Biochemist: Which surface of the target, a DinB-like domain-containing protein from the FCB group, does this nanobody cover?

Target: MDDPRLREILNLLDPSAGKRLWYGGSTVIGCLRGVTPEQAAWRPAPKRHSIWELTLHLAYWKYAVRRHLEALPQGTFPRSPANWPAVPRPADARLWKADRALLRAEHFGLVKAVRAFDPLRLDEGVLGSGNYLFVDLLFGAVSHDLYHVGQIQVLKRLQQTRRGRAK

Starting nanobody: QVQLAETGGGLVQPGGARTLSCAASESIYSFIMLGWYRQAPGKPRELVAEIETDGTTEYGDSLKGRFTISRDNAANTVNLQMNNLAPEDTALYYCNAFRYLNHSAYDYWGQGTQVTVSS

A model of the two together, with the target as the first chain:
């Protein structure tokens, strides 16, 4: 079923291979390419989130949105606590790979749920969410990706500057 | 306790092909990563291939193209197709399944299946 809103949401969540968004930036998956576990664990300040924390936060909210779309009960996201799951300490390469794998699994699980979503329901209210419509939830998910990709890119750049000064 | 059972090993002539299969005692979807590792005598265990829940794969250096990892949902197995085998591929091949829930990470290993490529 073709609906322009759903089509554009999918173009932003799951752009075709080789096709660039008109914004030109990294995808939520692509922005993590080459990030080491040590770089992922680094916090720029005690009250600021690391790339790893942002990765799990993104995975959690993709999970949460998907459950609304599928009308399934809140469940068993495999990291805790909700919203901002704890990251491993100390940094560990296999655990970082596994958490990137978790983000991919939740991302493509969300994409699949959006592809299967009935476009006639886009203007329906999301049960238990007050004034949110499904269309608002989905554009919110897109915006959430872009917002946090921006943060991740800044955190990557800050670590390049730190290494430069240490020389 | 998770059980992993490898099959498909044996003696192979150079240039030959072989498919290894790993049956899991639980759904293969309960693991965030599934894979194959190998260990030749006197060498450390090394990654051969790994497949993630979404189908993303990773291969050991120079094995991509010759080796292909896949899942068979109906059989609940993770499989390794090996082509153009050479004596340097002789090793004990291990199935691996990785579970990571909350703060608990577990690697499960099979007992291994020997692949021997005659010289």

Structural biologist: One face of a helix, from Arg94 to Phe108, and a loop around Pro78. Numbering is sequential along each chain, without an antibody scheme. All structures and binding outcomes here are computed, not measured.

Biochemist: With that nanobody as parent, what is the net effect of Ile32 to Phe plus Tyr100 to Arg?

Structural biologist: A large predicted loss. The parent's Ile32 rests on target Ala101 and Leu102, and its Tyr100 on target Arg79, Leu95, Ala98 and Asp99. The variant cannot be placed reliably; added bulk or added charge could be responsible.

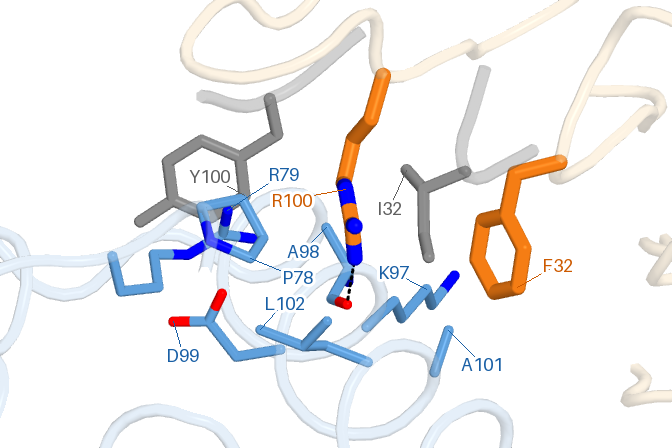
Ile32 to Phe and Tyr100 to Arg near target Arg79, Ala98 and Leu102, with old side chains gray, new ones orange and target residues blue. Each close-up shows one of several predicted models, with close polar atoms joined by dashes; a bond that most other predictions lack is treated as absent in the text.

Biochemist: Tighter or looser after Asp107 to Gln, in CDR3?

Structural biologist: Much tighter in the prediction, making this the parent. A salt bridge to target Arg94 becomes a hydrogen bond. Binder Tyr100 and His103 gain contacts with target Pro78, although Tyr100 and framework Tyr37 lose others, so the benefit may come from CDR3 resettling.

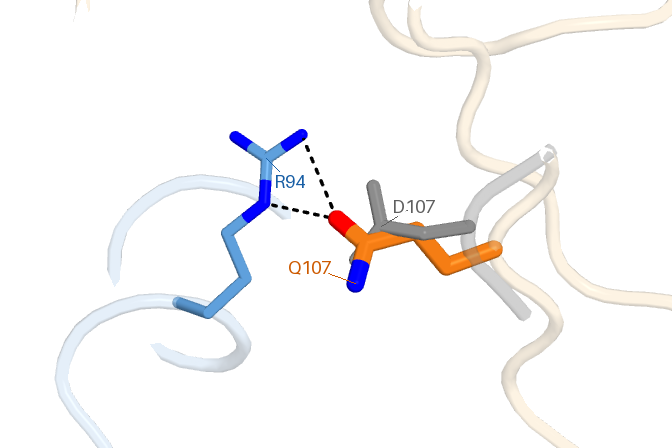
Asp107 to Gln beside target Arg94.

Biochemist: Does the His103 to Val variant bind more tightly than the parent?

Structural biologist: No, far less tightly, by prediction. His103 in CDR3 hydrogen-bonds to the backbone of target Pro78 and touches neighboring Ser80. Valine's side chain cannot make that bond, though without a dependable pose the cause stays uncertain.

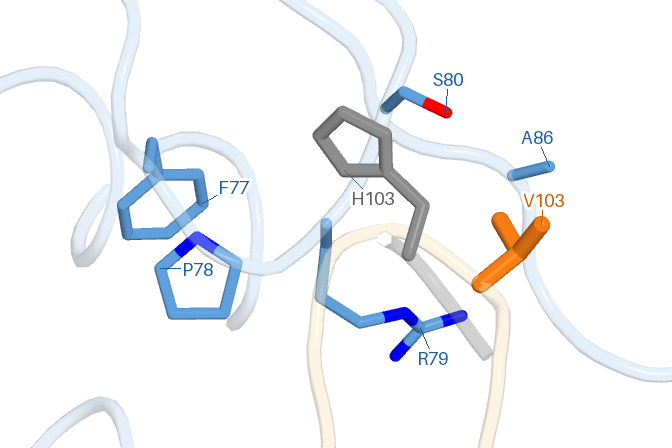
His103 to Val, overlaid on the parent's pose, near target Pro78 and Ser80.

Biochemist: How does Met33 to Leu with Arg99 to Gln rank against the parent?

Structural biologist: Above it in predicted binding, and both carry forward. In CDR1, leucine keeps methionine's packing against target Lys97 and Ala98 but leaves Arg94, which regains its hydrogen bond from binder Tyr37. Neither residue at position 99 makes steady target contact, yet either substitution could contribute.

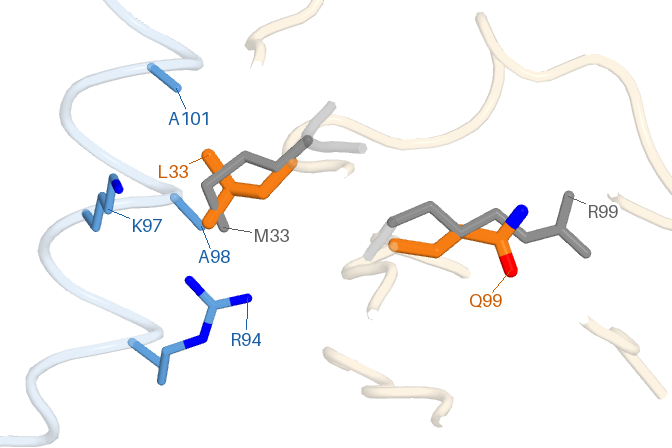
Met33 to Leu and Arg99 to Gln, with target Arg94, Lys97 and Ala98.

Biochemist: What is the net effect of Leu33 to Phe with Asp54 to Asn?

Structural biologist: A large computed loss. Phenylalanine reaches further, to target Arg94 and Ala101, while binder Ile32 and Glu52 lose packing against the helix, suggesting that the ring crowds them. Position 54, in CDR2, only grazes the target either way.

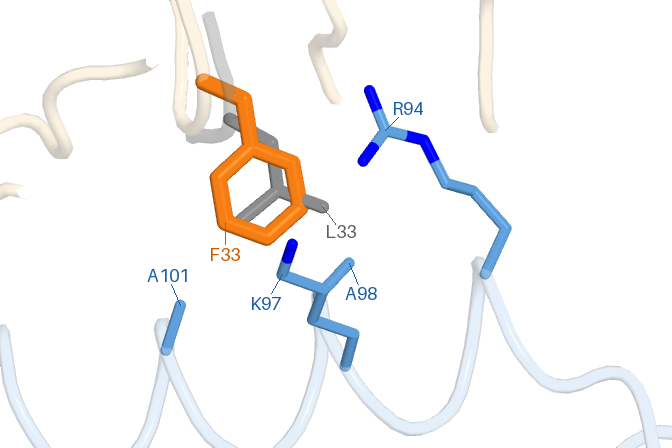
Leu33 to Phe among target Arg94, Lys97, Ala98 and Ala101.

Biochemist: Tighter or looser after Glu50 to Asp and Tyr100 to Phe?

Structural biologist: Much looser, as modelled. The shorter acid in CDR2 still pairs with target Arg94 and Lys97. Phenylalanine preserves the ring packing but loses tyrosine's hydrogen bonds to target Ala98 and Asp99. That may matter, but this round cannot separate the substitutions.

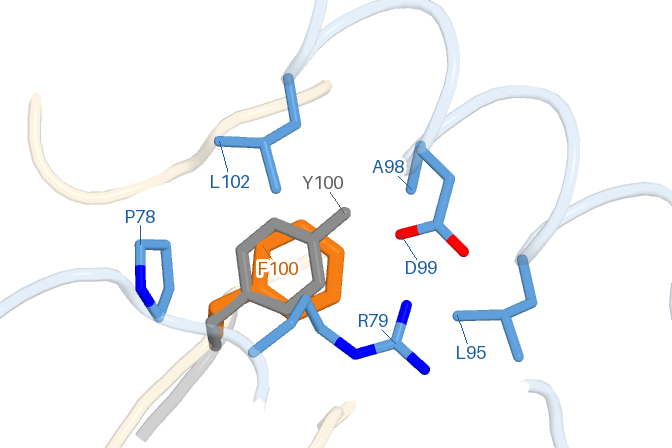
Tyr100 to Phe near target Ala98 and Asp99.

Biochemist: Does Gln107 to Glu make binding tighter?

Structural biologist: No, it is predicted to weaken. The hydrogen bond to target Arg94 becomes a salt bridge, which does not itself explain the loss. Binder Glu50 already pairs with that arginine, so perhaps another acid cannot repay the cost of shedding its water.

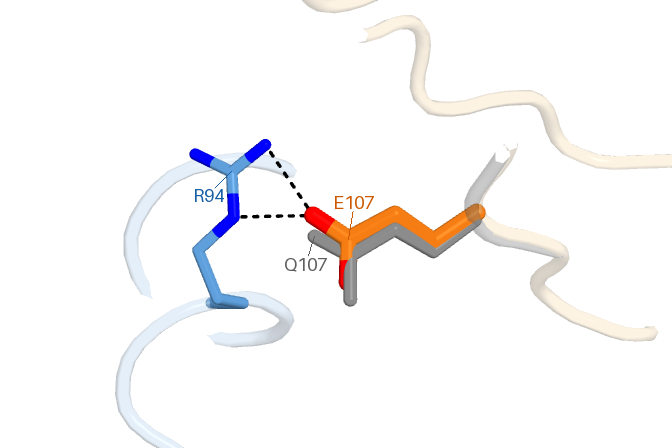
Gln107 to Glu beside target Arg94.

Biochemist: Where does Thr56 to Ile with Tyr100 to Leu rank?

Structural biologist: Below the parent in computed binding. In CDR2, isoleucine packs against target Arg104, which threonine only brushes. Leucine gives up tyrosine's contact with target Arg79 and its hydrogen bonds, possibly outweighing that extra packing.

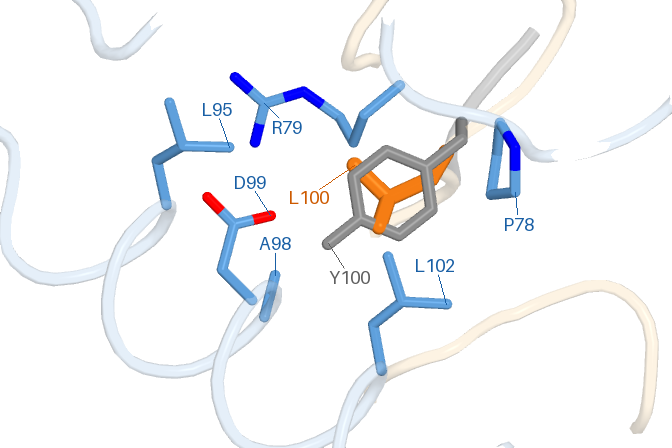
Tyr100 to Leu near target Pro78, Arg79 and Asp99.

Biochemist: What do Glu58 to Lys and Gln107 to Glu do overall?

Structural biologist: They bring a large predicted loss, with no trustworthy pose. Glu58 in CDR2 forms a salt bridge with target Lys97, so lysine probably turns attraction into repulsion, compounding a substitution at 107 that is unfavorable alone.

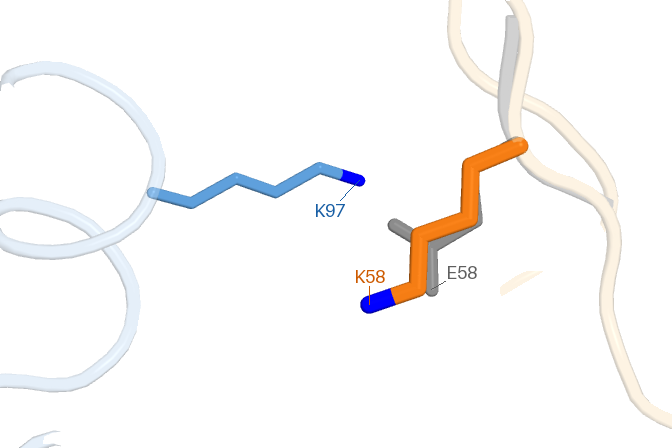
Glu58 to Lys, overlaid on the parent's pose, beside target Lys97.

Biochemist: Tighter or looser after Ile32 to Lys and Phe98 to Asp?

Structural biologist: Far looser is the prediction, and the complex is too uncertain to read. In the parent, Ile32 and CDR3's Phe98 together cover target Leu95, Ala98, Ala101 and Leu102. Burying charges against that nonpolar patch is probably costly.

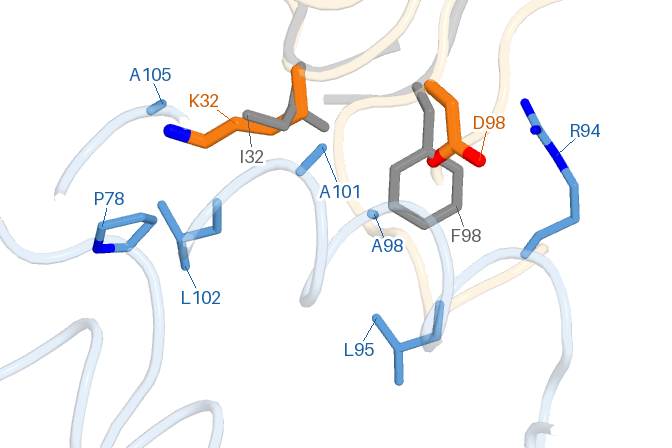
Ile32 to Lys and Phe98 to Asp, overlaid on the parent's pose, near target Leu95, Ala98 and Leu102.

Biochemist: Does the variant with Asp54 to Ser and Glu58 to Asp bind more tightly?

Structural biologist: Yes, it is expected to, and it becomes the parent. Serine turns a glancing contact with target Arg104 into packing, while Asp58 keeps the salt bridge to target Lys97 and also lies against it. Binder Thr53 and Thr56 gain contacts too, suggesting that CDR2 sits closer, though neither substitution can be credited alone.

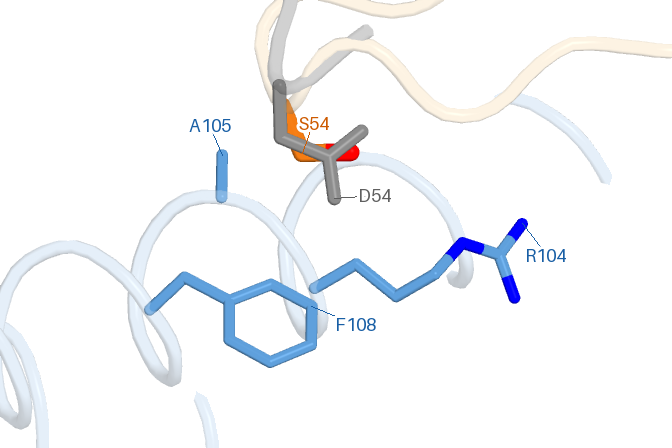
Asp54 to Ser near target Arg104, Ala105 and Phe108.

Biochemist: How does Leu33 to Trp rank against this parent?

Structural biologist: Far below it in modelled binding. Tryptophan adds contact with target Arg94, but binder Glu50 loses its salt bridge there, and binder Ile32 comes off target Ala101 and Leu102. Again, a large ring seems to displace its neighbors.

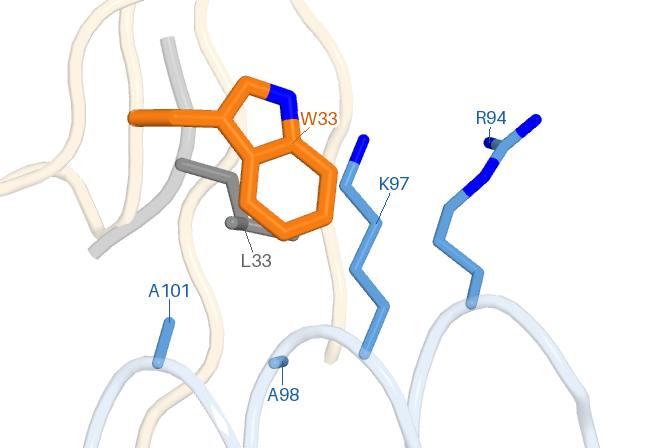
Leu33 to Trp among target Arg94, Lys97 and Ala98.

Biochemist: What is the net effect of Tyr100 to Trp?

Structural biologist: Essentially none is predicted. Tryptophan loses the hydrogen bonds, stays against target Pro78, Arg79 and Ala98, and exchanges Leu102 for Leu95. Its broader ring may compensate, so those bonds appear replaceable.

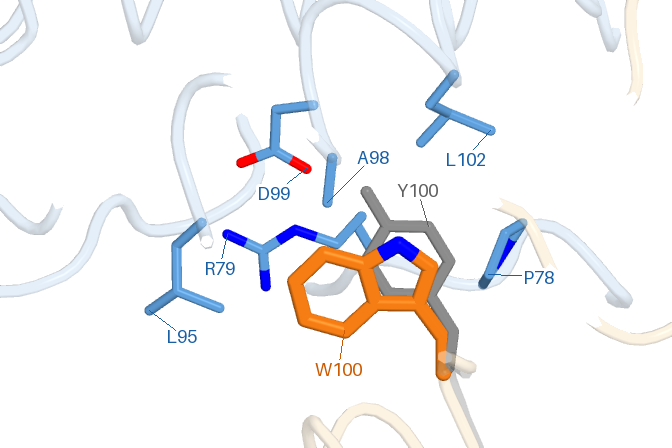
Tyr100 to Trp near target Pro78, Arg79 and Leu95.

Biochemist: Tighter or looser after His103 to Met?

Structural biologist: Neither, really, in the prediction, so the parent stays. Methionine loses the hydrogen bond to the target backbone but lies along Pro78, Arg79 and Ser80. A long, flexible side chain may replace that bond with packing where short, branched valine cannot.

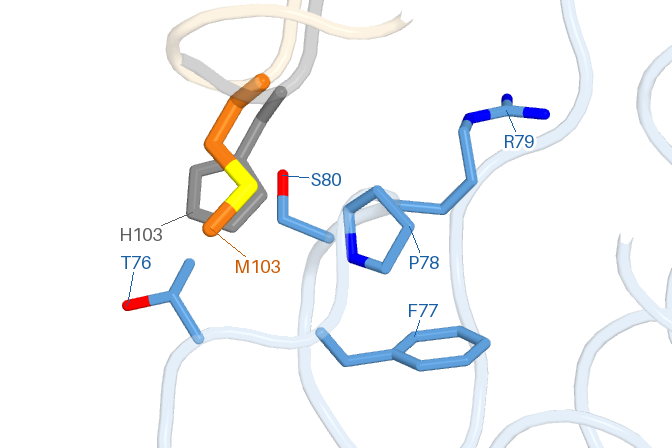
His103 to Met along target Pro78, Arg79 and Ser80.

Biochemist: Does Ile32 to Phe with Leu33 to Gln tighten binding?

Structural biologist: No, predicted binding is far weaker, and no convincing pose emerges. The parent's two aliphatic residues cover target Lys97, Ala98, Ala101 and Leu102. Extra bulk at 32, polarity at 33, or both may spoil that fit.

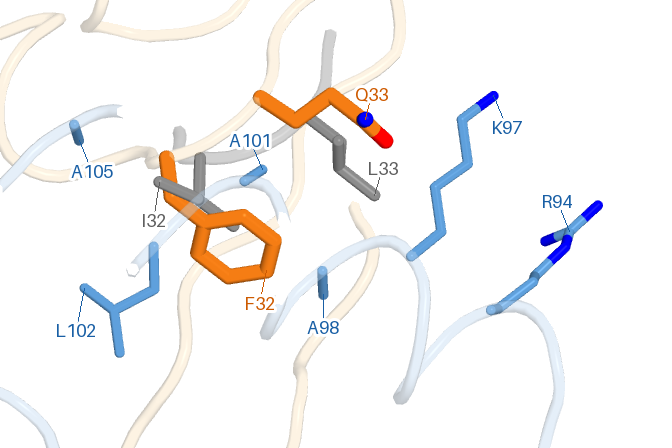
Ile32 to Phe and Leu33 to Gln near target Lys97, Ala101 and Leu102.

Biochemist: Where does Phe98 to Gln with Gln107 to Glu rank?

Structural biologist: Far below the parent in predicted binding, with its placement unresolved. Removing the ring that covers target Arg94, Leu95 and Ala98 probably sacrifices nonpolar packing, though the acid at 107 may share the blame.

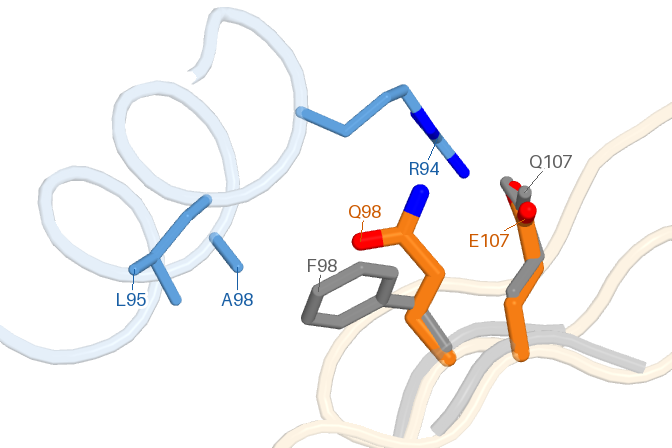
Phe98 to Gln and Gln107 to Glu, overlaid on the parent's pose, near target Arg94, Leu95 and Ala98.

Biochemist: Which design is best overall?

Structural biologist: The one carrying Met33 to Leu, Asp54 to Ser, Glu58 to Asp, Arg99 to Gln and Asp107 to Gln. Its predicted binding is far better than the starting nanobody's, and its interface is modelled with confidence.

Final nanobody: QVQLAETGGGLVQPGGARTLSCAASESIYSFILLGWYRQAPGKPRELVAEIETSGTTDYGDSLKGRFTISRDNAANTVNLQMNNLAPEDTALYYCNAFQYLNHSAYQYWGQGTQVTVSS

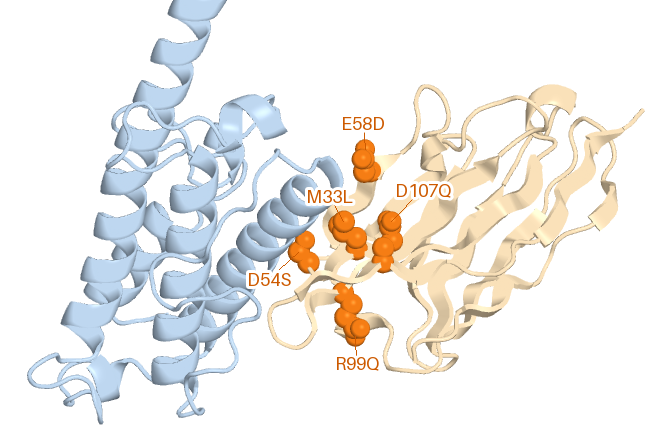
The whole final complex, with the target pale blue, the binder pale orange and side chains that differ from the start as orange spheres.

Biochemist: So what does this target want from a binder?

Structural biologist: The predictions favor a nonpolar center, with binder Ile32, Leu33 and Phe98 covering the helix around target Ala98. Around it, binder Glu50, Glu52 and Asp58 pair with the target's basic side chains, while position 107 does better with neutral glutamine than with either acid. Toward the target loop, they favor tyrosine or tryptophan at binder position 100, and histidine or methionine over valine at 103. They disfavor large rings at 33 and, on evidence from paired substitutions only, bulk or charge at 32, polar residues at 98 and a positive charge at 58.